Variants of an antibody Fv against UPF0342 protein BT9727_0768

The target was UPF0342 protein BT9727_0768 from Bacillus thuringiensis subsp. konkukian.

Target sequence (residues cited without a prefix): MTKNIHDVAYELQKAIAENDDFKTLKESYAAVQADAASKNLFDEFRTMQLSLQQKMMQGQEITEEDNQQAQEVVVRIQQDAKITKLMETEQRLNVVIGDVNKIIMKPLEELYSAQQQA

Starting Fv (heavy chain H:, light chain L:, each numbered sequentially): VH: EVQLLESGGGLVQPGGSLRLSCAASGFDLSYYYMSWVRQAPGKGLEWVSSIWVYWGQTYYADSVKGRFTISRDNSKNTLYLQMNSLRAEDTAVYYCARDGLLLEKVLTGLGVWGQGTTVTVSS VL: QAVLTQPASLSASPGASASLTCTLRSGINVGKRSIYWYQQKPGSPPQYLLRYSSESNKQQGSGVPSRFSGSKDASANAGILLISGLQSEDEADYYCMIRHQMSFVFGGGTKLTVL

Computed backbone of the complex, before any changes:
Amino acid sequence: MTKNIHDVAYELQKAIAENDDFKTLKESYAAVQADAASKNLFDEFRTMQLSLQQKMMQGQEITEEDNQQAQEVVVRIQQDAKITKLMETEQRLNVVIGDVNKIIMKPLEELYSAQQQA
Amino acid sequence: EVQLLESGGGLVQPGGSLRLSCAASGFDLSYYYMSWVRQAPGKGLEWVSSIWVYWGQTYYADSVKGRFTISRDNSKNTLYLQMNSLRAEDTAVYYCARDGLLLEKVLTGLGVWGQGTTVTVSS
Amino acid sequence: QAVLTQPASLSASPGASASLTCTLRSGINVGKRSIYWYQQKPGSPPQYLLRYSSESNKQQGSGVPSRFSGSKDASANAGILLISGLQSEDEADYYCMIRHQMSFVFGGGTKLTVL
């Protein structure tokens, strides 16, 4: 019986959407979004990372002021219970997704290993 | 105390695979830009790969793109380097290092290093 | 051309000073870059020493003696690590490093011998 790879991928998508860690992630994300202070802080955290990345990619120097501002955001993130819960649930789901990806990539890894032996 | 401990090195044949681990203690890995740096026997330091741990954004040296994958499991406070299609030139001590971005009032660059784990790729 | 060039070796006497250079490739201006310095002893990982961008923008690593200092030589397009009052334990390999986009670039290292 030949399986269509895209049909199997959509079955996997459904399994992820029904996964308990994903459901917990949705709840944690909604909790952050519903609290203006937590939402603004989380947005600030992402904006800060993107700003540092942009400066580095453009060859600009990361200043002591940049780093101090970044640390101040991280300290506040660590003290926010809704955001730390969100980060915890994201990490649990990332483990699941990482395991799935490892399974998916196995045939290619084995093929490349055989090629290198030559 | 802030520490990084690498493991998973060993002897492997060309074309083989190995997964390195870097266990972090004394700090939460999630907030950092983390890197793998390697050093071939008798040679200098070479950057391999980096990750923004929370967001998952990754970067690779050209010499390892498509063969190596940096990842993490923050519930174990651990960084990984999956190395596939290994070649003799990948023989090195592999170090895990923490960037000072996002943690300190001053920029330290790669300020915290592990002890390293040795990978030998040989027939 | 290597991005960062360091002399392979340097010798100096105990109590003297050593000046280790890290020359940036043409097209990269030392005046616009932070230079990071690392010490590595045999069998050990690198250890962060200091960062130097300017006298008002520098940072000493935790526990690193003040006899280690950074500077720049703009005419040579080089970062400099100065080690004064050399001691036998300063015998090590020394690497310079810069950030290059999202990556890091290291010099080839200088082996410092204290005789």

All structures and effects on binding described here came from computational prediction, not from laboratory measurement.

The first mutant combined H:Tyr54 to Asn with H:Leu107 to His. The tyrosine had rested against Phe42, Phe45, Met87 and Glu90, hydrogen bonding to the last, and the leucine against Ile62, Thr63 and Asn67. The predicted verdict was greatly reduced binding, so the starting Fv remained the template, the best design so far. No reliable complex emerged. Lost hydrophobic surface was a plausible cause, at either position.

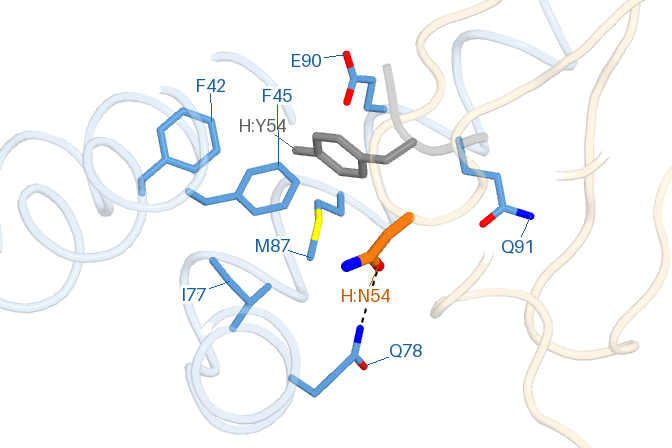
H:Tyr54 (gray) to Asn (orange), with target residues including Phe42, Phe45, Met87 and Glu90 in blue. Here and below, any dashes link polar atoms that lie close in one sampled model; some don't hold up in repeat predictions, and the text doesn't count them.

H:Thr108 to Phe was paired with L:Gln101 to Lys. The threonine had no stable partner, while the glutamine lay against Met57. This mutant's predicted affinity decreased sharply. It could not be placed on the target with confidence, which left the cause open.

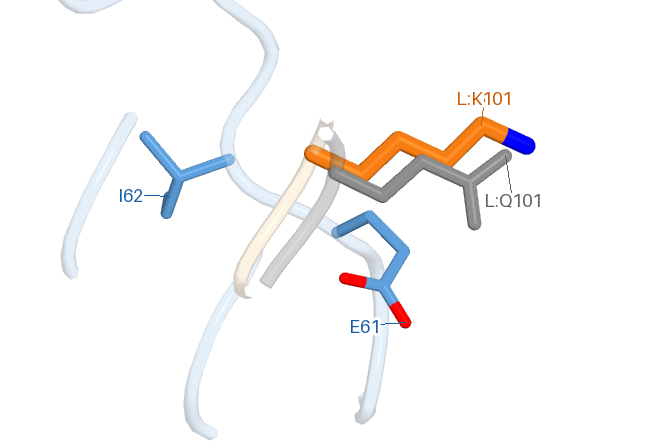
L:Gln101 to Lys with Glu61 and Ile62, the template superimposed on the mutant's pose.

Next came H:Trp55 to Leu and L:Arg33 to Lys. The tryptophan had covered Phe42, Phe45, Arg46 and Gln49, whereas the arginine only grazed Glu61. Computed affinity was logged as worse. The binding geometry was too uncertain to explain the loss.

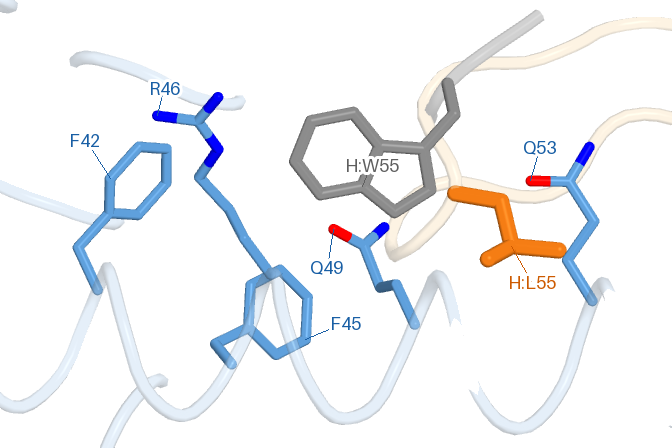
H:Trp55 to Leu, with Phe42, Phe45, Arg46 and Gln49.

H:Trp52 to Phe was made with H:Val106 to Pro. The tryptophan had contacted Gln49 and hydrogen bonded to Gln53, and the valine had brushed Glu64 and Asn67. With both mutations, the target was expected to find the Fv a tighter partner, and it became the template. The phenylalanine met Phe45 and Gln49, while the proline stayed peripheral. H:Tyr33 and H:Gln57 gained hydrogen bonds to Gln49, although H:Tyr54 lost Glu90. Proline may have stiffened CDR-H3 in a useful shape, but its effect was not isolated.

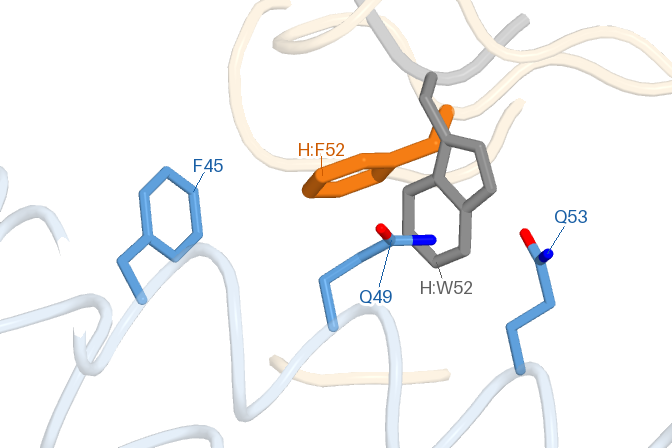
H:Trp52 to Phe, with Phe45, Gln49 and Gln53.

H:Tyr33 to Leu and H:Leu102 to Thr followed. The tyrosine had bonded to Gln49, and the leucine had lain against Met48 and Leu52 with a backbone hydrogen bond to Asn67. The mutant was one to drop, predicted to bind far worse. No dependable pose was found. Leucine cannot replace a hydroxyl bond, and threonine probably suited the nonpolar patch poorly.

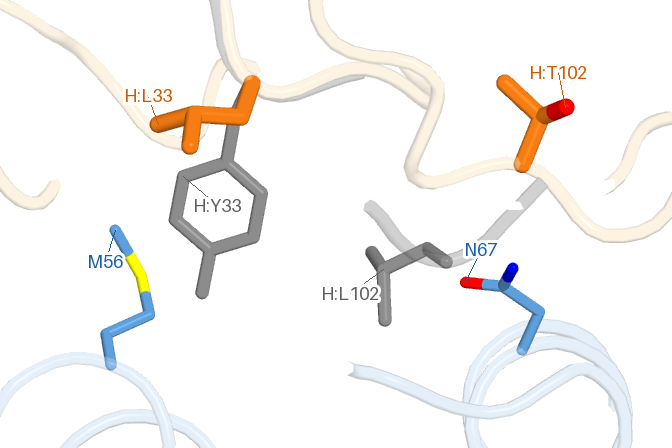
H:Leu102 to Thr and H:Tyr33 to Leu with Met56 and Asn67, the template superimposed on the mutant's pose.

H:Trp55 to Gly and H:Gln57 to Asn altered the ring spanning Phe42, Phe45, Arg46 and Gln49 and a residue hydrogen bonded to Gln49. The pair yielded a binder predicted to be about equivalent to the template, which was retained. The glycine just reached Glu90, and the asparagine skimmed Gln49 and Gln53. H:Phe52 moved from Phe45 to Gln53 and Met56, so rearrangement may have offset the missing ring.

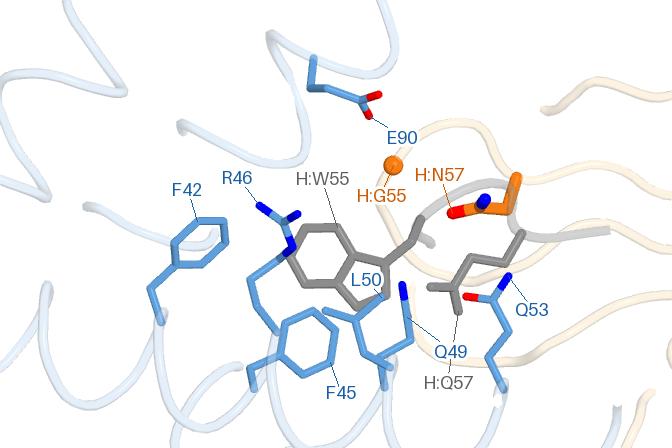
H:Trp55 to Gly and H:Gln57 to Asn, with Phe42, Phe45, Gln49, Gln53 and Glu90.

H:Phe52 to Ser accompanied L:Met102 to Trp. The phenylalanine had touched Phe45 and Gln49, and the methionine Gln53, Met56 and Met57. The modelled verdict was much weaker binding. The serine found no lasting contact, the new tryptophan missed Met57, and H:Trp55 lost Phe45 and Arg46. Poorer packing at either site could have been responsible.

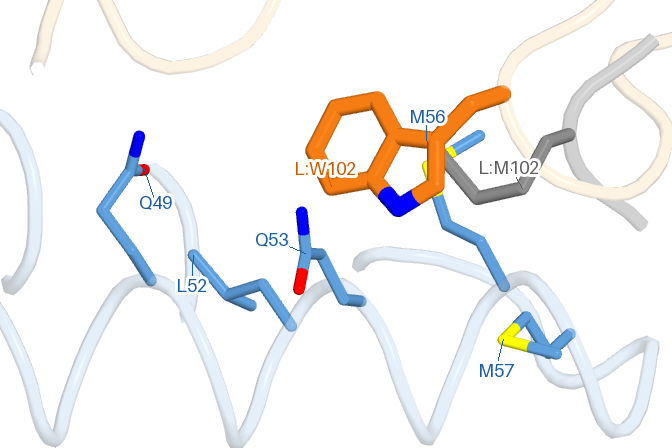
L:Met102 to Trp, with Gln53, Met56 and Met57.

H:Ser30 to Leu was combined with the reversion H:Phe52 to Trp. The serine had adjoined Met87, and the phenylalanine Phe45 and Gln49. Predicted affinity increased slightly, making this the template. The leucine kept Met87, and the tryptophan contacted Gln49 and bonded to Gln53 again. H:Tyr54 recovered Glu90, while H:Tyr33 lost its bond to Gln49. Either a more hydrophobic neighbour for Met87 or the restored hydrogen bonds may have helped.

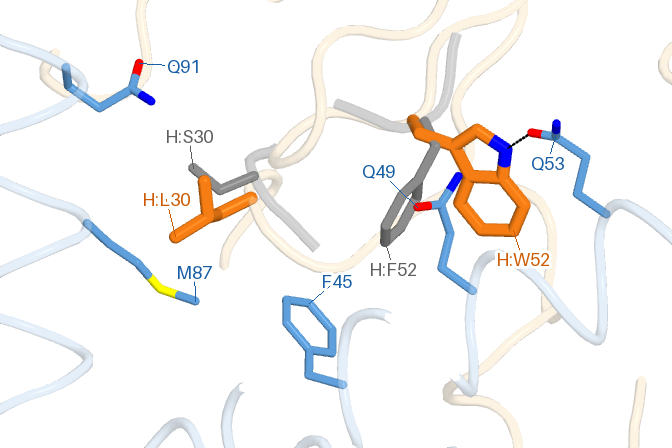
H:Phe52 to Trp and H:Ser30 to Leu, with Phe45, Gln49, Gln53 and Met87.

H:Tyr31 to Phe was tested with H:Leu103 to Glu. The tyrosine had sat among Val74, Ile77, Gln78 and Met87, and the leucine beside Val74. Computed affinity was logged as maintained, and the template stood. The phenylalanine kept those partners and added Phe45, while the glutamate made a backbone hydrogen bond to Gln71. The ring at H:31 therefore seemed to matter more than its hydroxyl.

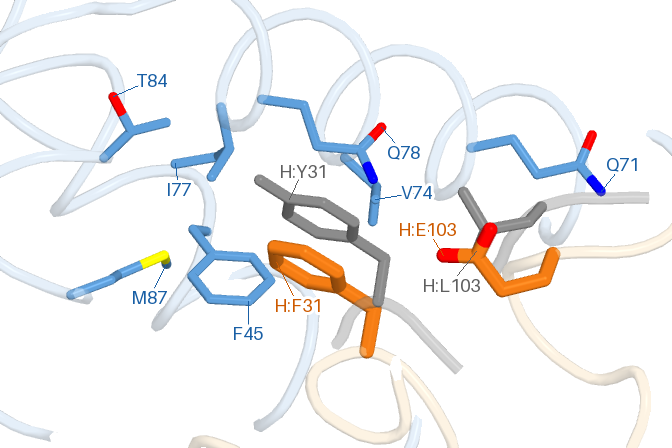
H:Tyr31 to Phe and H:Leu103 to Glu, with Phe45, Gln71, Val74 and Met87.

H:Gln57 to Ser was joined with L:Gln101 to Lys. The heavy-chain glutamine by then only grazed Gln53, and the light-chain one lay against Met57. The target was expected to find this Fv a slightly tighter partner, and both mutations were carried forward. The serine lightly touched Gln49 and Gln53, and the lysine kept Met57, so the contacts did not explain the gain. Tolerance of the lysine here cast suspicion on H:Phe108 in the second mutant.

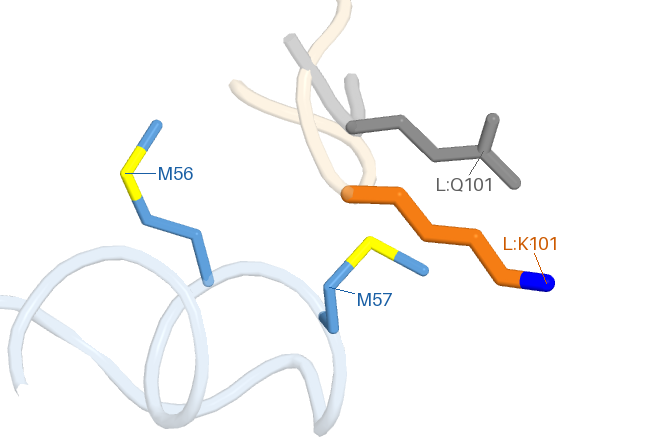
L:Gln101 to Lys, with Met56 and Met57.

H:Leu107 to Tyr came with L:Ser53 to Arg. The leucine had rested on Glu64 and Asn67, and the serine had scarcely reached Glu61. The mutant was dropped, being predicted to bind worse. The tyrosine contacted Glu64 and hydrogen bonded to Glu61, with which the arginine formed a salt bridge. However, H:Tyr31 lost Ile77 and Met87, and H:Trp52 lost Gln49, suggesting that the polar gains came at the expense of packing elsewhere.

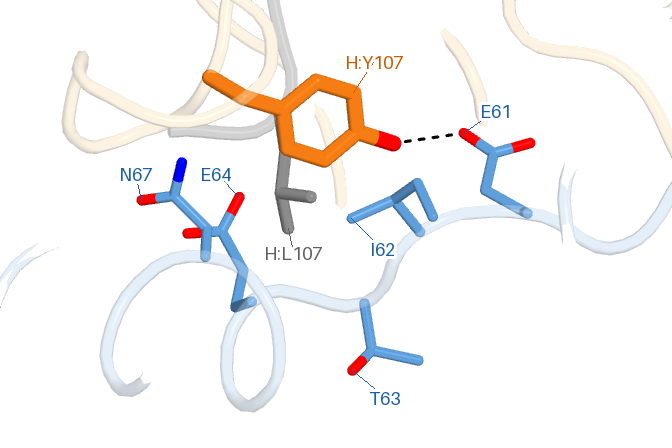
H:Leu107 to Tyr, with Glu61, Glu64 and Asn67.

H:Leu103 to Glu and L:Arg33 to Lys changed two marginal residues, the leucine near Asn67 and Gln71 and the arginine near Glu61. Together they yielded a binder modelled as roughly equal to the template and were not kept. The glutamate stayed marginal, and the lysine formed a salt bridge with Glu61. Lost contacts at H:Tyr31, H:Trp52 and H:Tyr54 may have cancelled any benefit.

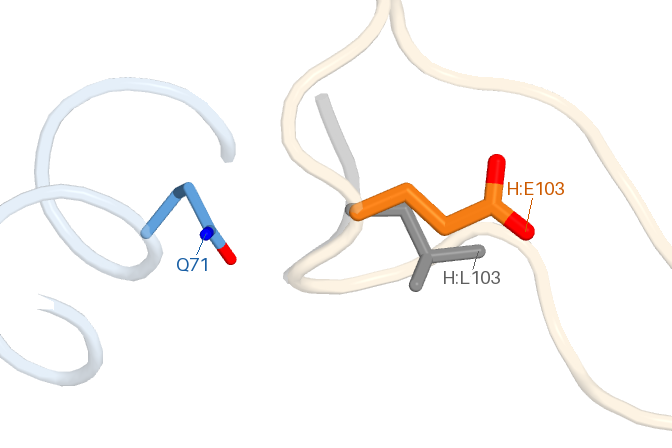
H:Leu103 to Glu, with Gln71.

H:Trp55 to Leu was then paired with H:Thr108 to Phe. The tryptophan had covered Phe42, Phe45, Arg46 and Gln49, while the threonine lacked a consistent contact. The predicted verdict was greatly reduced binding. The leucine met only Gln49 and Gln53, the phenylalanine reached Leu52, Met56 and Ile62, and H:Tyr54 lost Phe42 and its bond to Glu90. Added bulk at H:108 may have shifted the Fv, although each mutation had already appeared in an unfavourable pair.

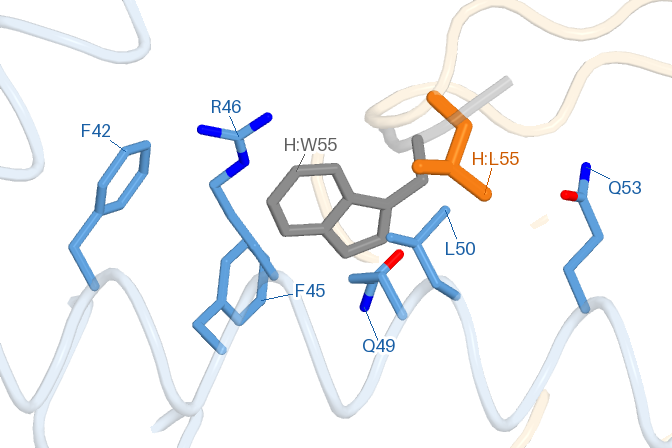
H:Trp55 to Leu, with Phe42, Phe45, Gln49 and Gln53.

H:Tyr31 to Phe was combined with H:Trp55 to Arg. The tyrosine had contacted Val74, Ile77, Gln78 and Met87, and the tryptophan its usual patch around Phe42 and Phe45. Predicted affinity fell steeply. The phenylalanine again preserved the packing and added Phe45, but the arginine merely skirted Arg46, Gln49, Leu50 and Gln53. Because H:Phe31 had been tolerated before, an unpaired positive charge near Arg46 was the likelier cause.

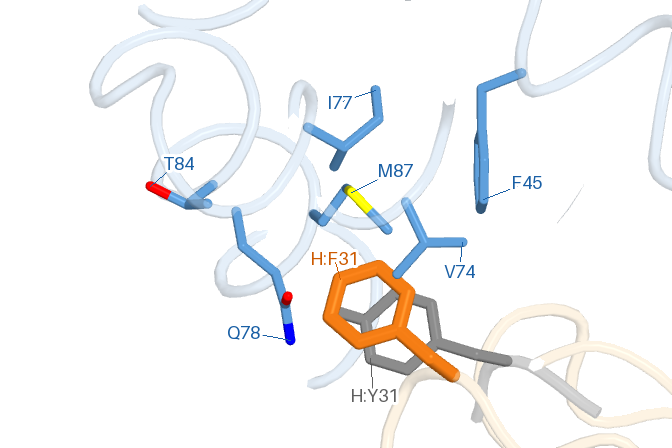
H:Tyr31 to Phe, with Phe45, Val74, Ile77, Gln78 and Met87.

H:Trp52 to Thr and H:Trp55 to Arg replaced two rings, the first on Gln49 and the second on Phe42, Phe45, Arg46 and Gln49. Computed affinity was logged as about unchanged, and the template was retained. The threonine hardly touched Gln49 and Gln53. The arginine lay against the like-charged Arg46 but now formed a salt bridge with Glu90. A smaller neighbour may have let it reach this compensating partner.

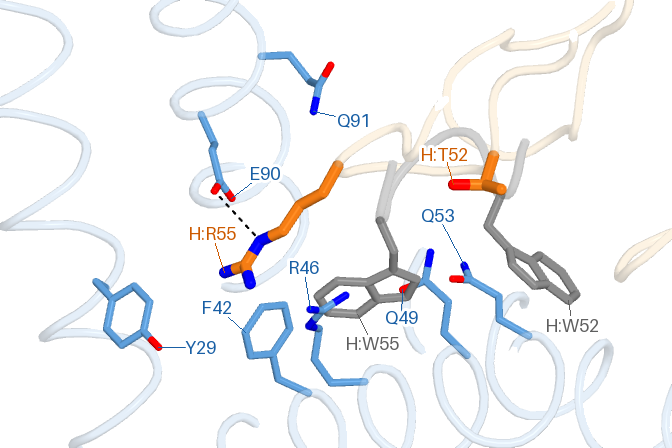
H:Trp55 to Arg and H:Trp52 to Thr, with Arg46, Gln49, Gln53 and Glu90.

The best design overall was the tenth mutant, which differed from the start by H:Ser30 to Leu, H:Gln57 to Ser, H:Val106 to Pro and L:Gln101 to Lys. It was predicted to bind far better than the starting Fv, with moderate confidence in its interface.

Final sequence: VH: EVQLLESGGGLVQPGGSLRLSCAASGFDLLYYYMSWVRQAPGKGLEWVSSIWVYWGSTYYADSVKGRFTISRDNSKNTLYLQMNSLRAEDTAVYYCARDGLLLEKPLTGLGVWGQGTTVTVSS VL: QAVLTQPASLSASPGASASLTCTLRSGINVGKRSIYWYQQKPGSPPQYLLRYSSESNKQQGSGVPSRFSGSKDASANAGILLISGLQSEDEADYYCMIRHKMSFVFGGGTKLTVL

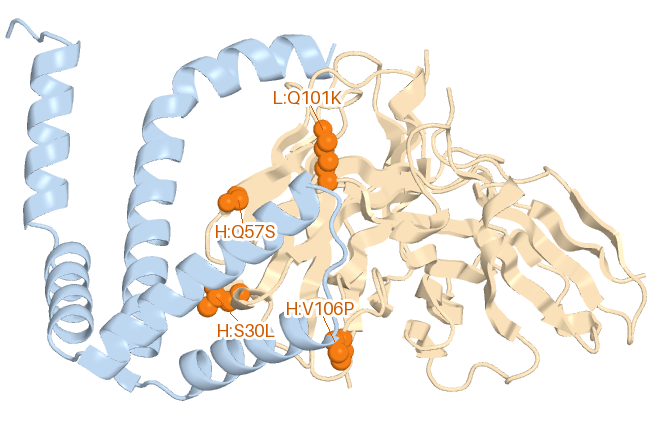
The final complex, with the target pale blue, the Fv pale orange and side chains that differ from the start as orange spheres.

The predictions favoured aromatic side chains against the target's helices: H:Tyr31 (or Phe) on Val74, Ile77 and Met87, and H:Tyr54 and H:Trp55 on Phe42 and Phe45. Nonpolar chains completed the packing, with H:Leu30 on Met87, H:Leu101 on Met56 and Ile62, H:Leu102 on Met48 and Leu52, H:Leu107 on Glu64 and Asn67, and L:Met102 on Met56 and Met57. Hydrogen bonds linked H:Tyr54 to Glu90, H:Tyr59 to Gln53 and L:Ser34 to Glu61, and a salt bridge linked L:Arg51 to Glu64. Every improved design had proline at H:106 and an aromatic residue at H:52.

The predictions disfavoured pairs that put small polar residues at H:54 or H:102, rings at H:107, H:108 or L:102, or leucine at H:55, although no mutation was tested alone. The tryptophans at H:52 and H:55 could give way to nonaromatic residues in some combinations, but without gain, and added salt bridges brought no predicted improvement where existing contacts were lost.